Engineer: A binder for this site has to cover exposed aromatic and aliphatic side chains on a set of strands while satisfying the charged groups among them. The target is a heavy-metal-associated domain-containing protein from Arenibacter, possibly just one domain of it.

Its sequence is: MWAVAKIQHLKTDADRLKIIRNLNRILDIRVVDVDVLEGKLFFRYKNSFAFEQAKRELYRIGYPMITYTRSGEPNESTDQSYWT

The starting design, a helical minibinder of 92 residues, is: SYSEEERKYRRGLVGMTAEDFAEFVKFAIEQNDEGLIRYLARKAREVARNFPSLGRRYYRELSRYLREARDPRARRIIRRLMRIIRETLAAQ

A model of the two together, with the target as the first chain:
């Protein structure tokens, strides 16, 4: 599963690096990209608990999620190798 | 060698595999999300410039997707992204 989130206060490379470091410490989270230009975070998560952990961590470090879109059920057939 | 700047970029881009990139391209096309397509074009160029071997993997995954895509608009977008990568790699 993956999400795209609009992140408050994400404006510089320092903000980006702080987000990357703190979220990649979460076991079931993988940061895919942090786009400073649009203030967006792209990440994968294993389950809804991990998503909520990412949301809480972002709030804790001063970069709260404003809005987000999570992947629905993909129409493609690559889900069996999703995490390999 | 540009190792310091490469390490900085690598830390920032460590998460986006070629498979991730292709999946996001497919999603952006399916959703008709022009903003996301523009973002992915910027990332493709950045990756090809700073991480050429990963850029070549991006190109390969897009080539696989192009073989499957039947919609003319989807095919144009995929070919445009492939051209961006190829031209950026050639400029190295």
């Amino acid at each position: 599963m993956w999400a795209v989130a609009k992140i408050q206060h994400l404006k510089t490379d320092a903000d980006r690096l702080k987000i990357i470091r703190n979220l990649n410490r979460i076991l079931d989270i993988r940061v895919v990209d942090v786009d400073v230009l649009e203030g967006k975070l792209f990440f994968r998560y294993k389950n809804s608990f991990a998503f909520e952990q990412a949301k809480r961590e972002l709030y804790r470090i001063g970069y709260p999620m404003i809005t987000y879109t999570r992947s629905g059920e993909p129409n493609e057939s690559t889900d069996q190798s999703y995490w390999t | 060698s540009y190792s310091e700047e490469e390490r900085k970029y690598r830390r920032g881009l460590v998460g986006m595999t070629a498979e991730d990139f292709a999946e996001f391209v497919k999603f952006a096309i399916e959703q008709n999300d022009e903003g996301l397509i523009r973002y992915l074009a910027r990332k493709a160029r950045e990756v090809a410039r700073n991480f050429p071997s990963l850029g070549r993997r991006y190109y390969r995954e897009l080539s696989r997707y192009l073989r499957e895509a039947r919609d003319p608009r989807a095919r144009r977008i995929i070919r445009r992204l492939m051209r961006i990568i190829r031209e950026t790699l050639a400029a190295q």

What kind of evidence do we have?

Analyst: All structures and binding effects here are model predictions, not experimental findings.

Engineer: What does Y39F do, in the binder's third helix?

Analyst: It is predicted to destabilize the complex. Tyr39 lies against the target's Asp35 and Phe42 and hydrogen-bonds to Asp33, whereas the mutant has no reliable pose. Only the hydroxyl is removed, so its bond to the carboxylate probably helps locate this helix. We keep the starting design.

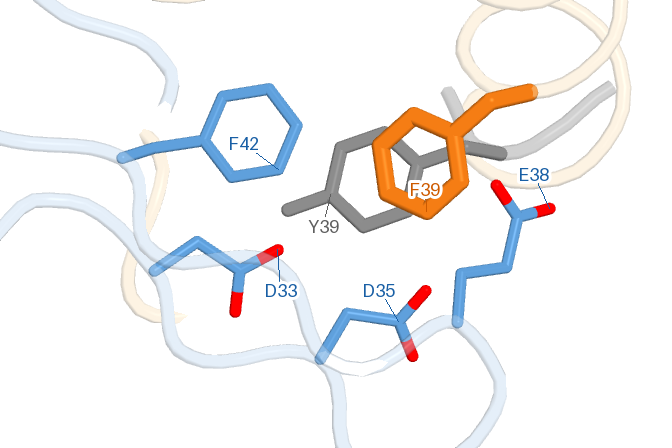
Y39F, with the old side chain in gray, the new one in orange, and target residues Asp33, Asp35, Glu38 and Phe42 in blue. Throughout, dashed lines are the polar contacts of just the one model drawn; the description keeps to bonds found in a majority of the models.

Engineer: And F24Y, in the second helix?

Analyst: That mutation is predicted to be helpful. Phe24 rests on the target's Trp2, Val32 and Phe42. Tyrosine keeps those contacts, adds Val4, and hydrogen-bonds to the backbone of Ala3 and Phe43. The hydroxyl seems to find polar partners within an otherwise hydrophobic patch. This mutant becomes the working design.

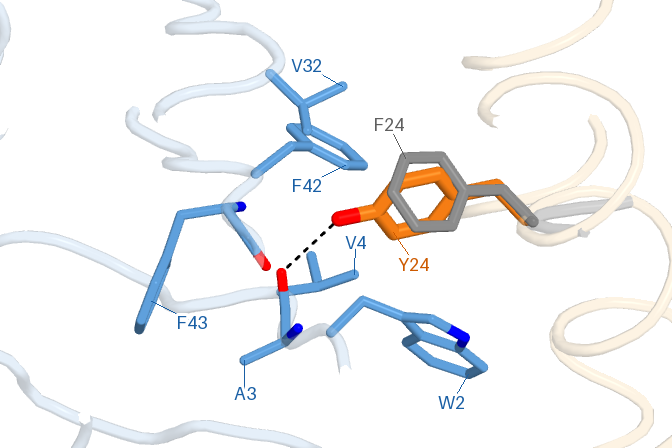
F24Y among target residues Trp2, Ala3, Val4, Val32, Phe42 and Phe43, with the old binder overlaid on the new pose.

Engineer: How does Y65L fare, in the fourth helix?

Analyst: It is predicted to stabilize the complex. Tyr65 has no consistent contact with the target, but leucine meets Trp83 in the target's C-terminal tail. The pose shifts, binder Lys26 and Ile29 also settle against Trp83, and the backbone of binder Tyr9 bonds to target Arg16. The smaller, nonpolar side chain may leave room for the indole to nestle in. The working design now carries F24Y and Y65L.

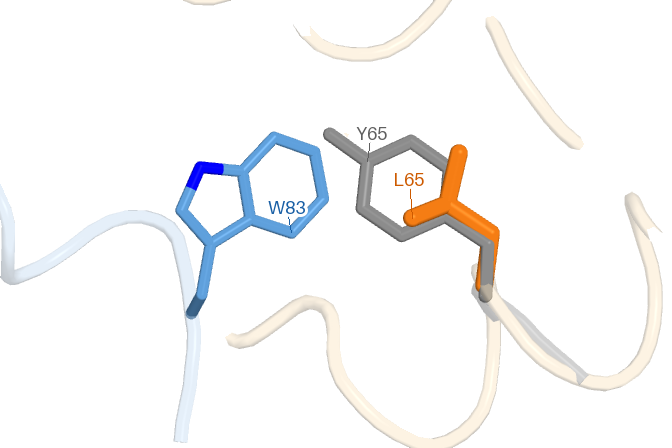
Y65L beside target Trp83, with the old binder overlaid on the new pose.

Engineer: What about G35D, in the third helix?

Analyst: The prediction is harmful, so Gly35 stays. Neither glycine nor aspartate at this binder position makes steady contact with the target. The bond from binder Tyr9 to target Arg16 disappears, but the local contacts offer no clear explanation.

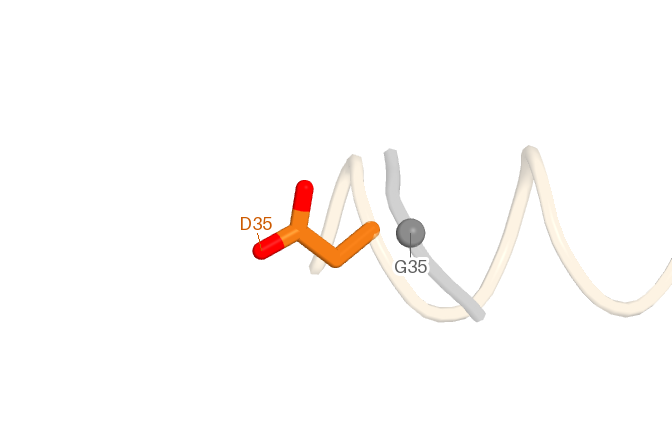
G35D, with no target residue near enough to be drawn.

Engineer: What happens with K26W, in the second helix?

Analyst: It is predicted to destabilize the complex severely and is discarded. Lys26 lies against target Trp83, while tryptophan finds no lasting contact. The pose moves, binder Ile29 and Glu30 lose their packing and hydrogen bond to Trp83, respectively, and the Tyr9 bond goes too. Lysine's slender chain apparently suits this spot in a way a bulky ring does not.

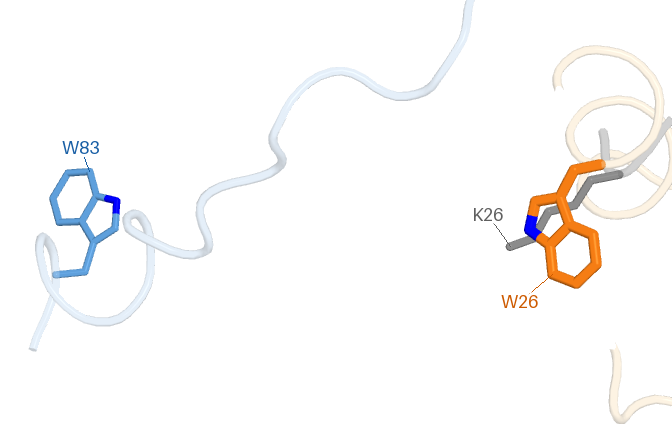
K26W, shown with target Trp83.

Engineer: And L13M, in the loop after the first helix?

Analyst: It is predicted to be harmless, with no real benefit. Leucine and methionine both just graze target Arg16, so the exchange of nonpolar side chains appears peripheral. Binder Ile78 picks up a contact with target Trp83, but the working design stays as it is.

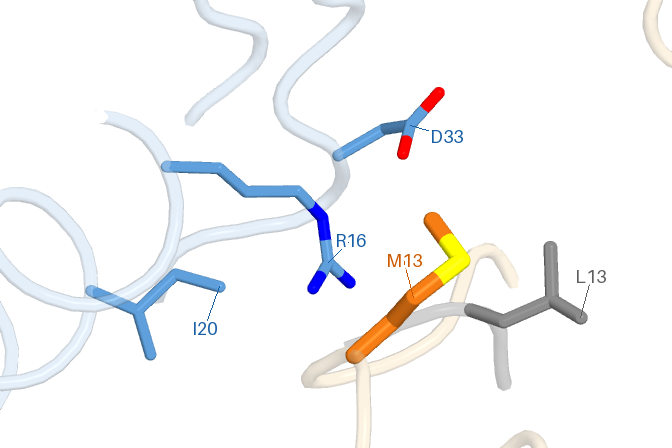
L13M near target residues Arg16, Ile20 and Asp33.

Engineer: What does R42Y do, in the third helix?

Analyst: This mutant is predicted to form a less stable complex, so we keep Arg42. Arginine makes a salt bridge with target Asp35 and leans on Leu37. Tyrosine cannot supply the charge and only brushes Leu37, which plausibly accounts for the setback. Binder Ile78 gains contact with target Trp83, but the backbones of binder Tyr9 and Gly15 lose their bonds to target Arg16 and Arg30.

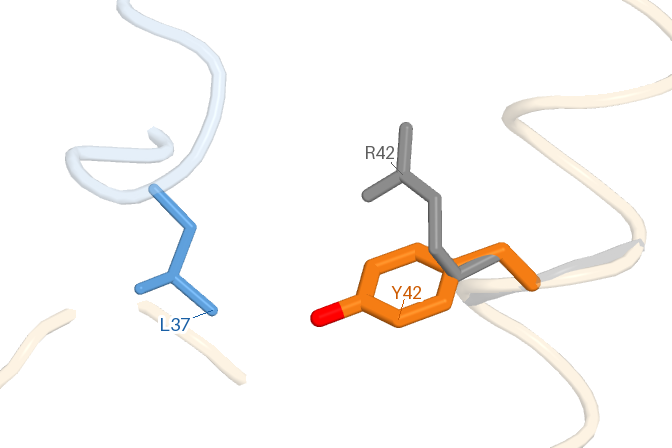
R42Y beside target Leu37, with the old binder overlaid on the new pose.

Engineer: How about K8Y, in the first helix?

Analyst: Predicted stability is essentially unchanged, and the mutation is not carried forward. Lys8 hardly reaches target Arg16, and tyrosine has no steady partner. Binder Val14 gains packing on target Ile20 and Val31, as does Ile78 on Trp83. The Tyr9 bond is lost here without a net cost, which suggests it is dispensable.

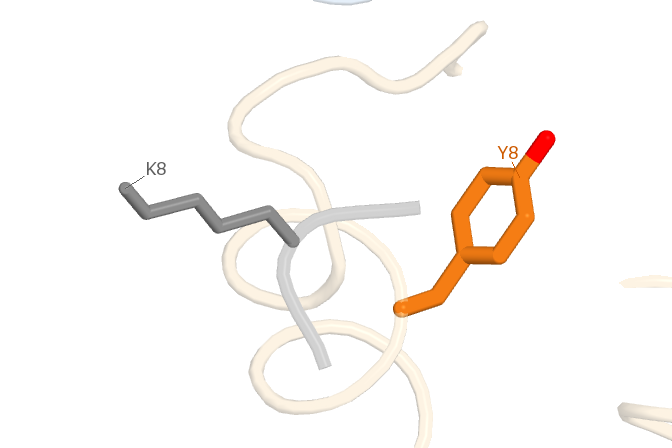
K8Y, with the old binder overlaid on the new pose and no target residue close enough to draw.

Engineer: What comes of Y24E, in the second helix?

Analyst: It is predicted to be very harmful. Tyr24 sits among the target's Trp2, Val4 and Phe42 and bonds to the Ala3 backbone. With glutamate, no dependable pose emerges. Removing the ring and placing a charge in this hydrophobic patch are both likely to be costly. Tyr24 remains.

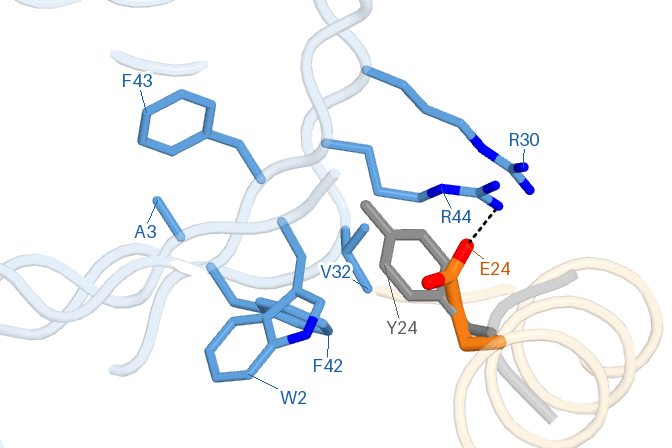
Y24E with nearby target residues, including Trp2, Ala3, Val32, Phe42 and Phe43.

Engineer: And F27Q, a turn further along that helix?

Analyst: It is predicted to stabilize the complex greatly. Phe27 packs against target Trp2 and Thr69. Glutamine instead hydrogen-bonds to Thr69 and the Ser71 backbone, and rests against Ser71. An amide seems a better match for this polar strand end than a ring with no donor or acceptor.

Nearby, binder Asp20 gains a hydrogen bond to Trp2, Glu23 packs on Trp2, and Tyr24 packs on Ala3. The Tyr9 and Gly15 backbone bonds are lost, along with the salt bridge from Asp20 to target Arg44, yet the balance is favorable. F27Q joins the working design.

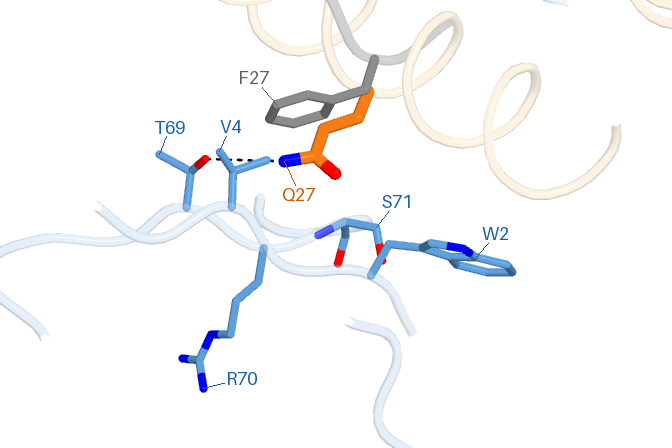
F27Q with target residues Trp2, Val4, Thr69, Arg70 and Ser71.

Engineer: What is the effect of Y39P, in the third helix?

Analyst: A large destabilization is predicted, so Tyr39 stays. Proline touches target Val4 and Phe42, but gives up tyrosine's hydrogen bond to Asp33 and its packing on Asp35. The pose shifts, and although new contacts appear elsewhere, binder Asp20 loses its bond to Trp2 and Tyr24 lets go of Ala3. Like phenylalanine, proline lacks the hydroxyl, and it may also distort the helix.

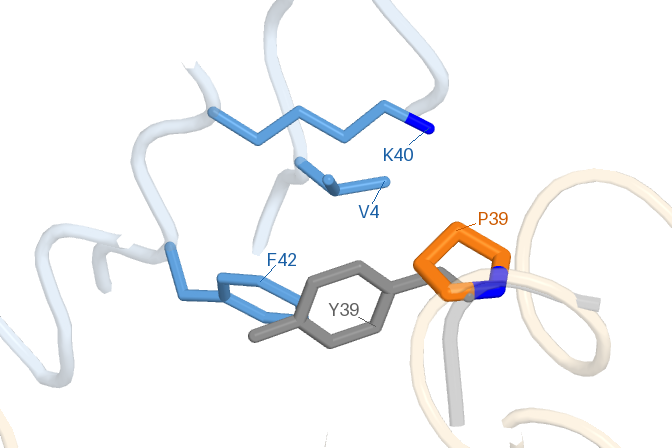
Y39P near target residues Val4, Lys40 and Phe42, with the old binder overlaid on the new pose.

Engineer: How does K26M turn out, in the second helix?

Analyst: It is predicted to be strongly harmful and is rejected. Methionine fails to keep lysine's contact with target Trp83. In the shifted pose, binder Gln27 leaves Ser71 and bonds to the Thr69 backbone, while Tyr24 loses Val4. Since methionine is also slender, bulk alone cannot explain both mutants at this position. Lysine's positive charge may matter, perhaps through attraction to the indole ring.

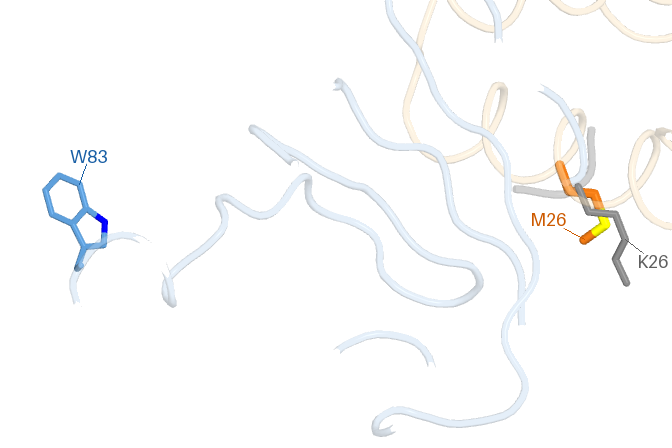
K26M, shown with target Trp83.

Engineer: What about E23R, in the same helix?

Analyst: The charge reversal is predicted to destabilize the complex, and we retain Glu23. Both side chains pack against target Trp2, and binder Glu19 joins them there in the mutant. However, Gln27 loses its bond to the target's Ser71 backbone, and binder Arg42 comes off Leu37. The cost may be indirect, since the local contact does not explain it.

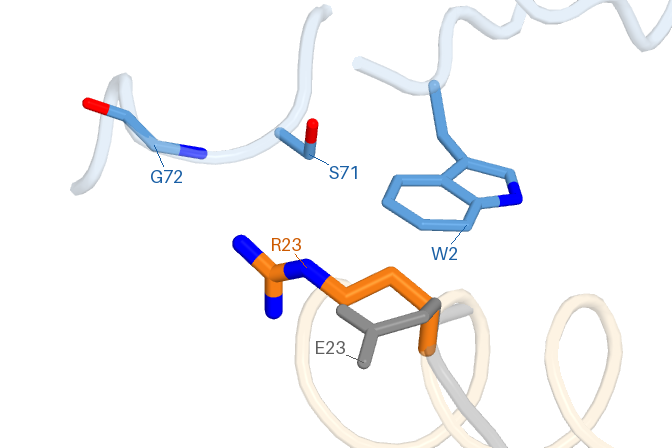
E23R with target residues Trp2, Ser71 and Gly72.

Engineer: And V14T, in the loop between the first two helices?

Analyst: It is predicted to be neutral. Val14 packs against target Ile20 and Val31, whereas the similarly shaped threonine hydrogen-bonds to the Val32 backbone. The polar contact seems to repay the lost packing and no more, so the working design keeps valine.

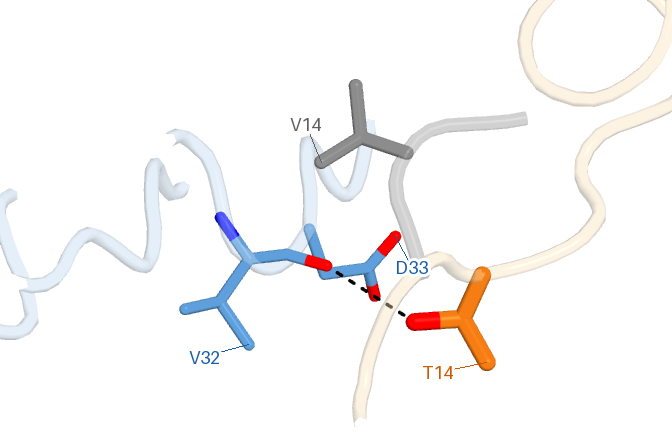
V14T near target residues Val32 and Asp33, with the old binder overlaid on the new pose.

Engineer: What does N32H do, in the loop after the second helix?

Analyst: It makes little predicted difference and is left out. Asn32 only skims target Ser77, while histidine hydrogen-bonds to Tyr82. Binder Glu19 and Asp20 add packing on Trp2, and Gln27 on Arg70. These extra contacts bring no clear gain, perhaps because an exposed hydrogen bond largely replaces one to water.

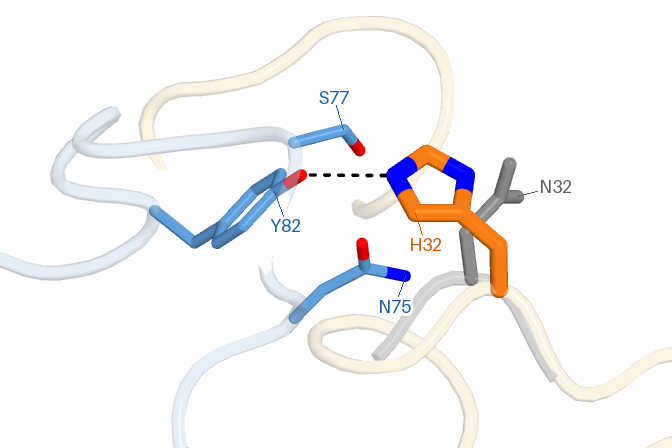
N32H with target residues Asn75, Ser77 and Tyr82.

Engineer: And E68T, in the fourth helix?

Analyst: That mutation is predicted to be harmless, though not helpful, so Glu68 stays. Either residue bonds to target Thr84 backbone to backbone, which probably explains the tolerance. Elsewhere, binder Glu19 and Gln27 gain packing on Trp2 and Arg70, while Arg42 loses Leu37.

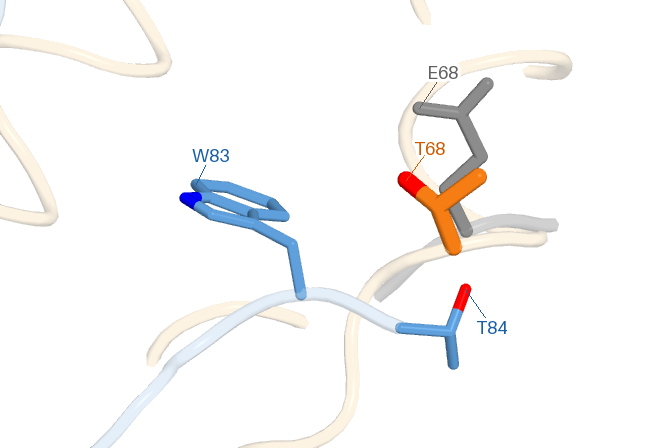
E68T beside target residues Trp83 and Thr84.

Engineer: Which design comes out best overall?

Analyst: The one combining F24Y, Y65L and F27Q. It is predicted to form a far more stable complex than the start, with a confidently modelled interface.

Its sequence is: SYSEEERKYRRGLVGMTAEDFAEYVKQAIEQNDEGLIRYLARKAREVARNFPSLGRRYYRELSRLLREARDPRARRIIRRLMRIIRETLAAQ

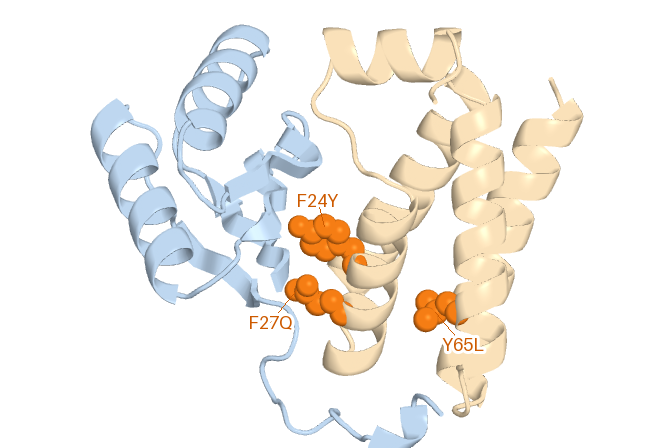
The whole final complex, with the target in pale blue, the binder in pale orange, and side chains that differ from the start as orange spheres.

Engineer: So what does this target want from a binder?

Analyst: The predictions favor a ring with a hydroxyl at binder position 24, covering the target's hydrophobic strand face while bonding to its backbone, and an amide at 27 for Thr69 and Ser71. On the acidic side, they favor Tyr39 bonded to Asp33 and Arg42 paired with Asp35. Around the tail's Trp83, they favor leucine at 65 and lysine at 26, supported by Ile29 and Glu30. Binder Met16, Asp20, Leu36, Lys43 and Arg70 also contribute contacts, though no mutant tests them.

Binder positions 8, 13, 14, 32 and 68 tolerate the substitutions tried. The changes to avoid, by these predictions, are glutamate at 24, phenylalanine or proline at 39, tryptophan or methionine at 26, tyrosine at 42, arginine at 23 and aspartate at 35. Overall, they favor nonpolar packing combined with polar groups that each have a well-placed partner.